A site made mostly of β-strands poses an awkward chemical problem. A binder has to satisfy exposed backbone groups and small polar side chains while also covering the scattered hydrophobic ones, and every polar group it buries without a partner carries a desolvation cost. The target here was such a surface, on side tail fibre repeat 2 of the bacteriophage lambda protein Stf. All structures and effects on binding were computed with a model, and none was measured.

Target sequence: MATTVYKVLAQTGSSGSTGNGSATLTAVTNTNLYTVPSATSAILSTIIICNQASAAATYRIAIRPAGAAVATQHWIVYGATVAASDSTALTLGITLATTDVVTVYASAATMSFSLYGTELS

Starting minibinder, 67 residues: GPYEIDFNKYKRDNPDATAEDLAREILQRVAEQPGMDPKIFKGGRKKLLKDPAILKRLEEILKRVFQ

Structure prediction before any mutation:
């Protein structure tokens, strides 16, 4: 039986990123946060969205099956707000398959995204 | 890291634990992220620890993978 560990799957901000398939965050740009590795399923538990700016900022989150090009049905959050110098959390209870992609968008470069969950392989 | 939870180890250490117990432990550990400014995390922490819909959704997923 494969070991199942709950952990940080991916993080992105303007100074760097970590996690499979993640890219450094660029504001006003769709940025890939996490790609489910080959031969793997992922359980997404929680995403934390942090706004380090002194002004409110907005974010979007898309789930893209098999990395399909972004389309309107992929967005599960589109333009929600995080207050200045604050954060929020979402728990979606989503299981993803190999090559599915989590894509984020931030209105400001001072935002960051942290994705928690587990991988089953 | 100290925020990782190995499900098999957790069950060994807590043999009567339910999916709800694990969900609560996960949410507590995520809320206690090291090196993060508590003022910045106030909204996220409140959601993780006080929103019952978040706990319920996480518990539902964990029932499929935590026996």
């Amino acid at each position: 039986m494969a070991t199942t560990v709950y952990k940080v799957l991916a993080q992105t901000g303007s100074s760097g990123s970590t996690g499979n398939g993640s890219a450094t965050l660029t504001a006003v740009t769709n940025t890939n946060l996490y790609t489910v590795p080959s031969a793997t399923s992922a359980i997404l538990s929680t995403i934390i969205i942090c706004n380090q700016a002194s002004a409110a900022a907005t974010y979007r989150i898309a789930i893209r099956p098999a990395g399909a090009a972004v389309a309107t049905q992929h967005w599960i959050v589109y333009g929600a707000t995080v207050a200045a110098s604050d954060s929020t959390a979402l728990t979606l209870g989503i299981t993803l398959a190999t090559t599915d992609v989590v894509t984020v968008y931030a209105s400001a470069a001072t935002m960051s995204f942290s994705l928690y969950g587990t991988e089953l392989s | 890291g100290p925020y990782e939870i190995d499900f098999n180890k957790y069950k060994r250490d807590n043999p009567d634990a339910t999916a709800e117990d694990l969900a609560r432990e996960i949410l507590q550990r995520v809320a206690e992220q090291p090196g993060m400014d508590p003022k910045i995390f106030k909204g996220g922490r409140k959601k993780l620890l006080k929103d019952p819909a978040i706990l319920k959704r996480l518990e539902e997923i964990l029932k499929r993978v935590f026996q």

The binder had a short strand and four helices. Each candidate was made by editing the running best and then compared with it, beginning with the starting design.

The first candidate combined p.Gly43Met and p.Gly44Ala, and the modelled interaction got weaker. These helix 3 glycines had made backbone hydrogen bonds to target Asp86 and Ser87, respectively. The variant could not be placed reliably, but a long methionine may have crowded this close approach between the chains.

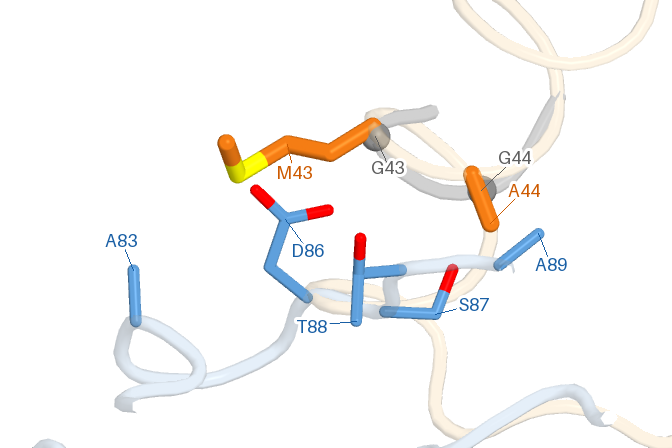
Edits p.Gly43Met and p.Gly44Ala overlaid on the earlier pose near target Asp86, Ser87 and Thr88, with old side chains gray, new ones orange and target residues blue. Only one of the repeated predictions is pictured each time, with dashes for its possible hydrogen bonds; a bond that most other predictions lack is treated as absent in the text.

With p.Ile5Thr, p.Asp6Gly and p.Leu27Met, the modelled interaction became much weaker. In the binder's strand, Ile5 had paired its backbone with target Tyr6, and Asp6 had rested on target Val5. Binder Leu27, in helix 2, had only grazed target Thr46. No dependable pose emerged, though a flexible glycine could plausibly have loosened the strand pairing.

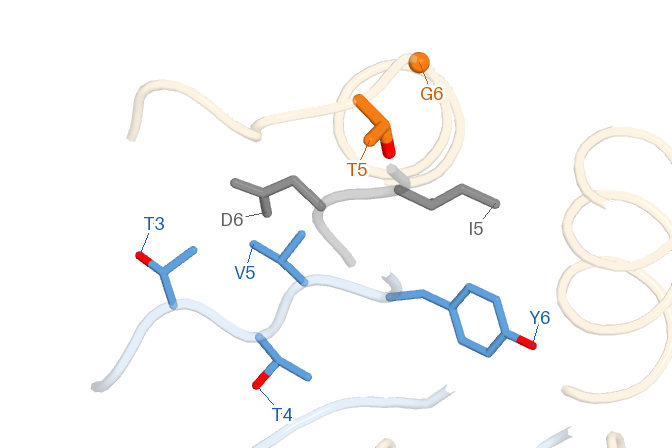
Edits p.Ile5Thr and p.Asp6Gly overlaid on the earlier pose, beside target Thr4, Val5 and Tyr6.

Combining p.Lys42Arg, p.Gly43His and p.Val65Met weakened the modelled interaction. Binder Lys42 and Gly43 had both engaged target Asp86, while Val65 in helix 4 had touched target Ile43. The new contacts were uncertain. Bulk at binder position 43 was again a suspect, although the other edits could have contributed.

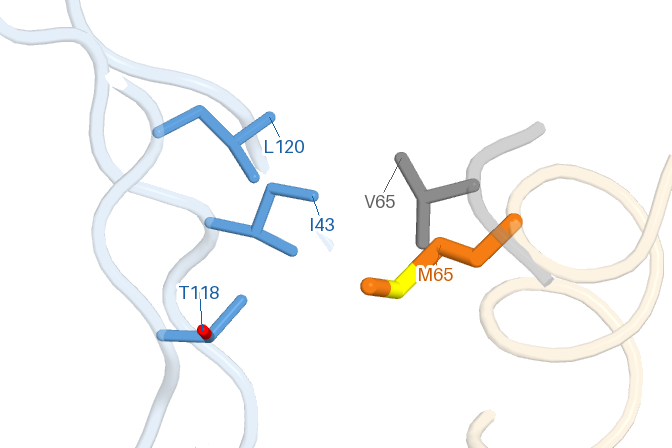
Edit p.Val65Met with target Ile43, Thr118 and Leu120.

A candidate carrying p.Leu27Phe, p.Ile54Val and p.Ile61Val had a far weaker modelled interaction. The helix 4 isoleucines had lain against target Thr91 and Gly93. Valines may have fallen short of that surface, or the new ring may have disturbed the binder's own packing, but the pose was too uncertain to tell.

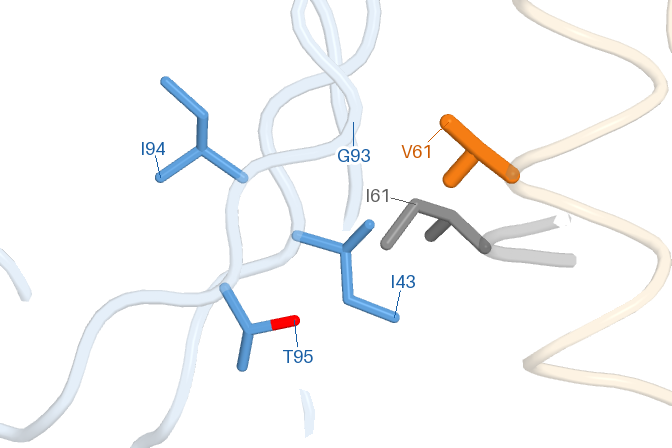
Edit p.Ile61Val with target Ile43, Gly93 and Thr95.

After p.Phe41Asn and p.Val65Leu, the modelled interaction was much weaker. Binder Phe41 in helix 3 had covered target Ile48, and binder Val65 had met target Ile43. Although the complex could not be modelled with confidence, trading a hydrophobic ring for a small amide seemed more disruptive than lengthening a valine. The starting design remained the running best.

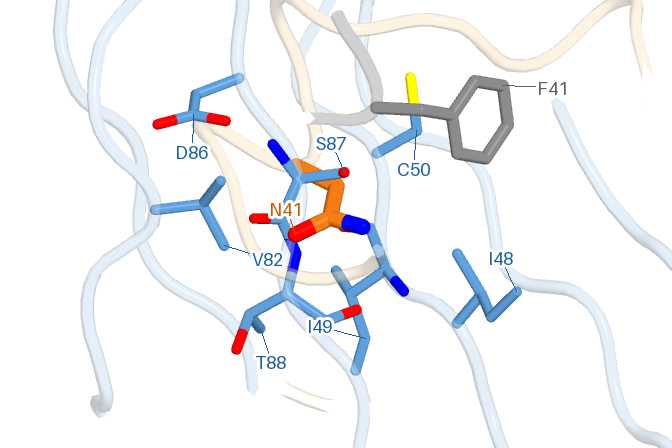
Edit p.Phe41Asn overlaid on the earlier pose, near target Ile48, Cys50 and Ser87.

The pair p.Tyr3Phe and p.Phe7Leu made the modelled interaction much stronger. Binder Tyr3, in the loop before the strand, had hardly reached target Tyr6, whereas Phe3 nestled against target Tyr6, Lys7, Val8 and Tyr116. In helix 1, Leu7 kept its predecessor's backbone hydrogen bond to target Thr4 and its packing on target Thr4 and Tyr6. Helix 4 also gained contacts with target Ala89 and Ser45, while binder Val65 traded target Ile43 for Thr4 and binder Asp6 eased away from target Val5.

Losing the hydroxyl probably let the ring settle into a largely hydrophobic patch, but neither edit was tested alone. Both were carried forward in the new running best.

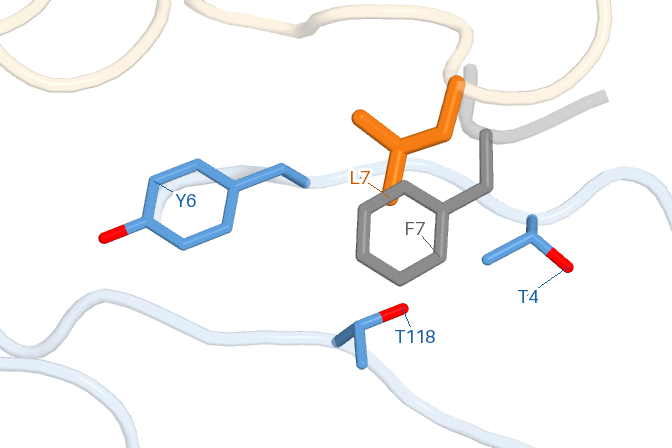
Edit p.Phe7Leu with target Thr4, Tyr6 and Thr118.

Next came p.Asp6Ala, p.Val30Met and p.Arg57Gln, which left the modelled interaction far weaker. Binder Asp6 had been peripheral, but Val30 in helix 2 had leaned on target Tyr116, and Arg57 in helix 4 on target Thr91 and Gly93. Methionine may have been too long to fit beside the tyrosine, though there was no reliable pose to check this against.

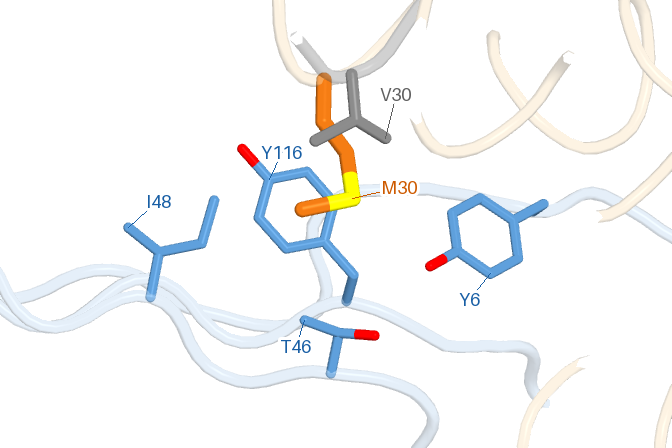
Edit p.Val30Met overlaid on the earlier pose, near target Tyr6, Ile48 and Tyr116.

When p.Phe3Gly was paired with p.Arg57Ala, the modelled interaction weakened sharply. These edits removed the ring lying among target Tyr6, Val8 and Tyr116 and the long chain reaching target Thr91 and Gly93. The binder found no convincing placement, and lost packing in both regions was the simplest reading.

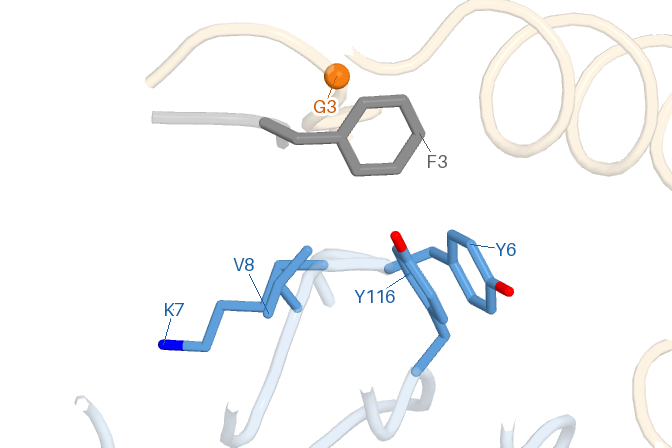
Edit p.Phe3Gly with target Tyr6, Lys7, Val8 and Tyr116.

The edits p.Phe3Tyr, p.Gln33Lys and p.Glu59Asp gave a much weaker modelled interaction. Binder Gln33, in a loop, had touched and hydrogen-bonded to target Tyr116, while binder Glu59 had no lasting target contact. With the new geometry unresolved, the likelier causes were the restored hydroxyl at binder position 3 and the replacement of a neutral amide by a charge.

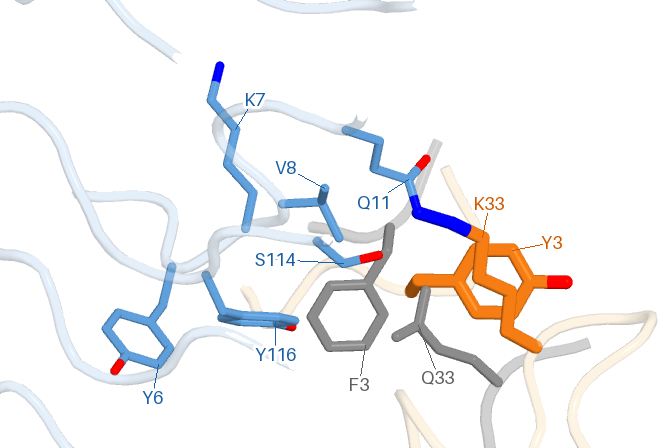
Edits p.Phe3Tyr and p.Gln33Lys with target Tyr6, Val8 and Tyr116.

For p.Phe3Tyr, p.Leu7Phe and p.Gly43Tyr, the modelled interaction came out far weaker. This candidate undid both retained edits and put a large ring where the binder's backbone had bonded to target Asp86. Its pose was unreliable, and because the reversions alone could have explained the drop, it said little about binder position 43.

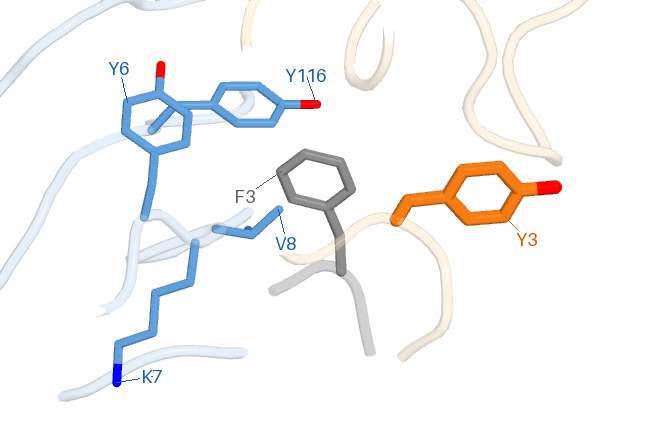
Edit p.Phe3Tyr overlaid on the earlier pose, near target Tyr6, Val8 and Tyr116.

Introducing p.Lys47Ala and p.Arg64Glu greatly weakened the modelled interaction. Binder Lys47 in helix 3 had only brushed target Thr88 and Ala89, Arg64 in helix 4 had made no persistent contact, and neither replacement engaged the target. Elsewhere, binder Phe41 lost its packing on target Cys50 and its backbone hydrogen bond to target Ser87. The edited residues' own contacts did not explain so large a drop, though altered charge or helix positioning might have mattered.

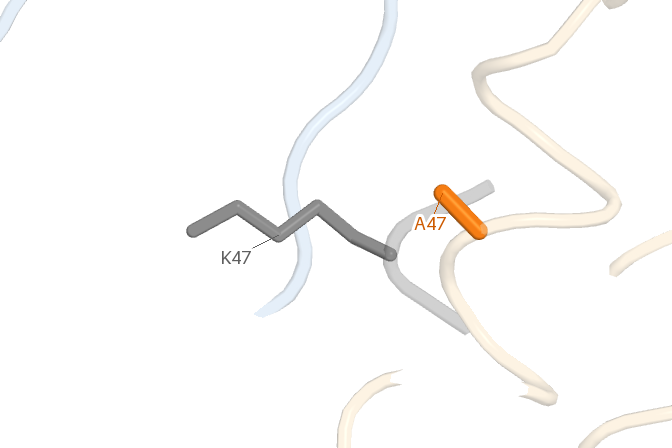
Edit p.Lys47Ala with the old binder overlaid on the new pose and no target residue near enough to draw.

With p.Gly44Ala, p.Arg57Asn and p.Val65His, the modelled interaction got stronger. Binder Ala44 kept the backbone hydrogen bonds to target Ser87 and added packing on target Ser87 and Thr88, suggesting that a methyl group filled a small gap. Binder Asn57 gave up target Gly93 but stayed against target Thr91 and hydrogen-bonded to it, as suits a short amide beside a polar residue. Binder His65 met target Ile43 in place of Thr4, which binder Asn8 now touched.

All three edits entered the running best, with no way to divide the credit. The result also suggested that methionine had been the trouble in the first candidate, which carried the same alanine.

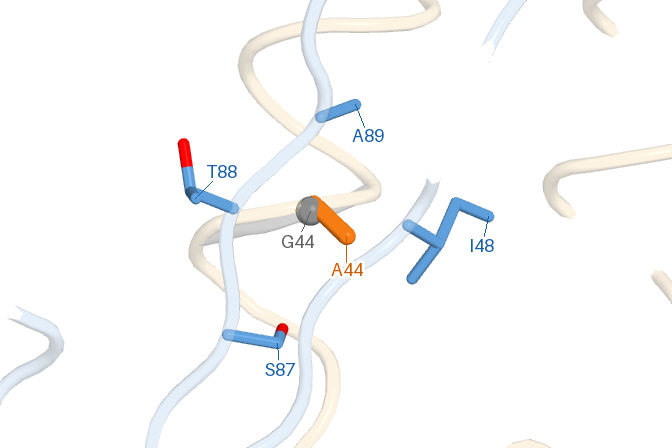
Edit p.Gly44Ala with target Ile48, Ser87, Thr88 and Ala89.

The candidate with p.Phe3Trp, p.Lys42His and p.Ile54Tyr showed a weaker modelled interaction. Binder Trp3 reached the same target residues as phenylalanine, but His42 lost the lysine's salt bridge and packing with target Asp86. Binder Tyr54 kept target Thr91 and exchanged target Ala89 for Thr46. Although binder Lys47 gained hydrogen bonds, binder Ile5 and Gln33 stopped packing on the target's tyrosines. A mostly neutral histidine was probably a poor partner for aspartate, and the larger rings may have displaced their neighbours.

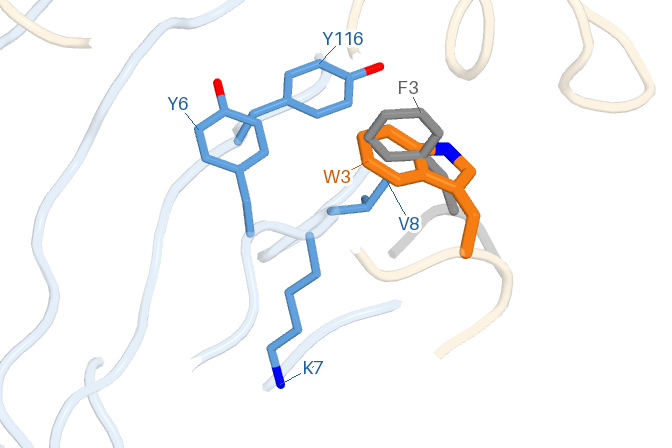
Edit p.Phe3Trp with target Tyr6, Lys7, Val8 and Tyr116.

Together, p.Phe3Tyr, p.Val30Ile and p.His65Phe made the modelled interaction weaker. Binder Tyr3 retained target Val8 but lost target Tyr6 and Tyr116, and binder Ile5, Leu7 and Gln33 also lost packing on those rings. Binder Ile30 added target Tyr6, while Phe65 left target Ile43 for Thr4, Thr118 and Leu120. These gains apparently failed to offset the looser aromatic cluster.

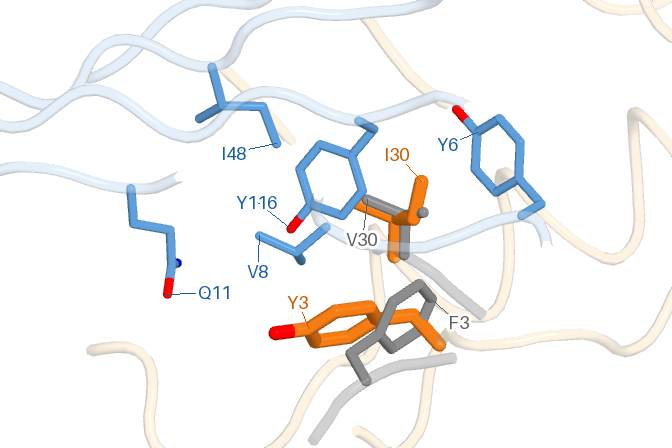
Edits p.Phe3Tyr and p.Val30Ile near target Tyr6, Val8 and Tyr116, with the old binder overlaid on the new pose.

Following p.Phe3Ala and p.Leu48Glu, the modelled interaction became far weaker. Binder Phe3 had covered target Tyr6, Val8 and Tyr116, and binder Leu48 in helix 3 had sat on target Ala89. No trustworthy pose resulted. Presumably alanine was too small for the first patch, and a carboxylate was ill suited to the second.

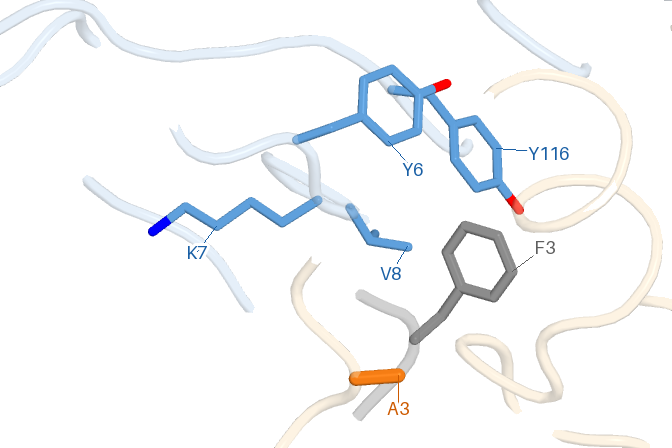
Edit p.Phe3Ala with target Tyr6, Lys7, Val8 and Tyr116.

Pairing p.Gln33Ile with p.Phe41Lys produced a much weaker modelled interaction. Isoleucine's side chain could not replace glutamine's hydrogen bond to target Tyr116, and lysine brought a charge where the ring had covered target Ile48 and Cys50. Either could have been costly, but the new contacts remained undetermined.

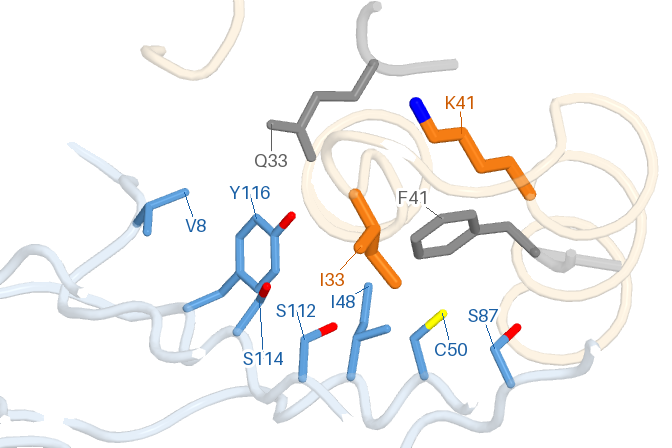
Edits p.Gln33Ile and p.Phe41Lys overlaid on the earlier pose, near target Ile48, Cys50 and Tyr116.

With p.Ile26Phe, p.Ile40Val and p.His65Phe, the modelled interaction weakened greatly. Binder Phe26 in helix 2 still touched target Tyr6. Binder Val40 in helix 3 kept target Cys50 and the backbone bonds to target Ser87, exchanging target Gln52 for Ser85 and Asp86. Binder Phe65 held target Ile43 and added target Thr4, Thr118 and Leu120. The contacts offered no clear explanation, a reminder that touching more residues need not improve a prediction.

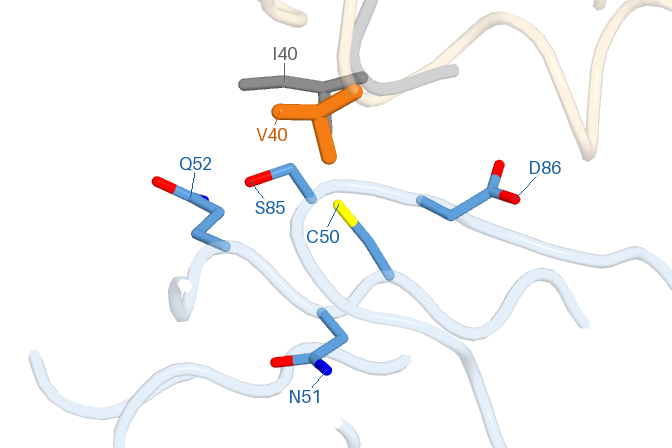
Edit p.Ile40Val with target Cys50, Gln52, Ser85 and Asp86.

The combination of p.Ala44Met, p.Ala53Asp and p.Asn57Thr left the modelled interaction far weaker. Binder Met44 touched target Ile48 and Ser87 but lost its backbone bonds to the latter, and binder Phe41 and Gly43 lost theirs to target Ser87 and Asp86. Binder Thr57 touched target Thr91 without hydrogen-bonding, and binder position 53, marginal before, made no stable contact. The long methionine plausibly wedged helix 3 away from the target strand.

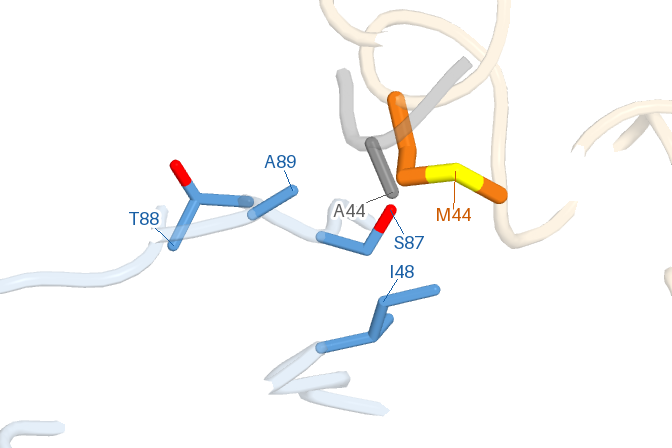
Edit p.Ala44Met with target Ile48, Ser87, Thr88 and Ala89.

The best design overall carried p.Tyr3Phe, p.Phe7Leu, p.Gly44Ala, p.Arg57Asn and p.Val65His, and its modelled interaction was much stronger than that of the start, with a confidently predicted interface.

Final sequence: GPFEIDLNKYKRDNPDATAEDLAREILQRVAEQPGMDPKIFKGARKKLLKDPAILKNLEEILKRHFQ

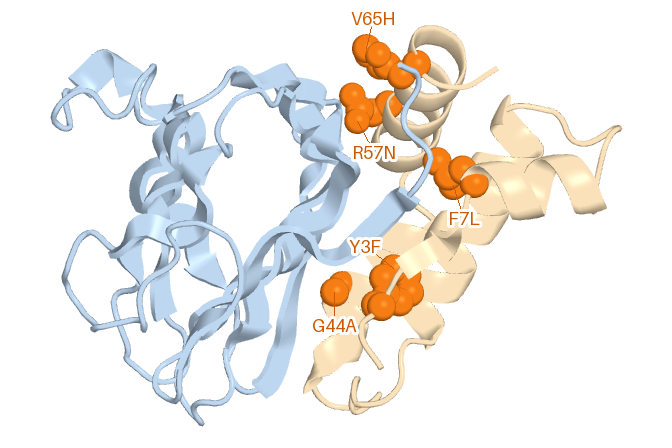
The whole final complex, with the target pale blue, the binder pale orange and side chains differing from the start as orange spheres.

The predictions favored a binder anchored by backbone hydrogen bonds in two regions: binder Ile5 and Leu7 against target Tyr6 and Thr4, and binder residues 40 to 44 along target Asp86 and Ser87. The second region appeared to need small residues, with glycine at binder position 43 and alanine or glycine at 44. Beside them, the preferred design had a hydrophobic ring, binder Phe41, over target Ile48 and Cys50, and a cation, binder Lys42, at target Asp86.

Around target Tyr6, Val8 and Tyr116, the predictions favored phenylalanine at binder position 3, supported by the binder's aliphatic Leu7, Ile26 and Val30 and the amide of its Gln33. Further along, binder Leu48, Ile54 and Ile61 supplied nonpolar packing, binder Asn57 hydrogen-bonded to target Thr91, and binder His65 covered target Ile43.

Because edits always came in groups, the preferences at single positions remained inferences. Within that limit, the predictions argued against shrinking, enlarging or hydroxylating the binder's ring at position 3, putting glycine in its strand, adding bulk at 43 or a long chain at 44, placing polar or charged residues at 41 or 48, and removing its positive charges at 42, 47 and 64.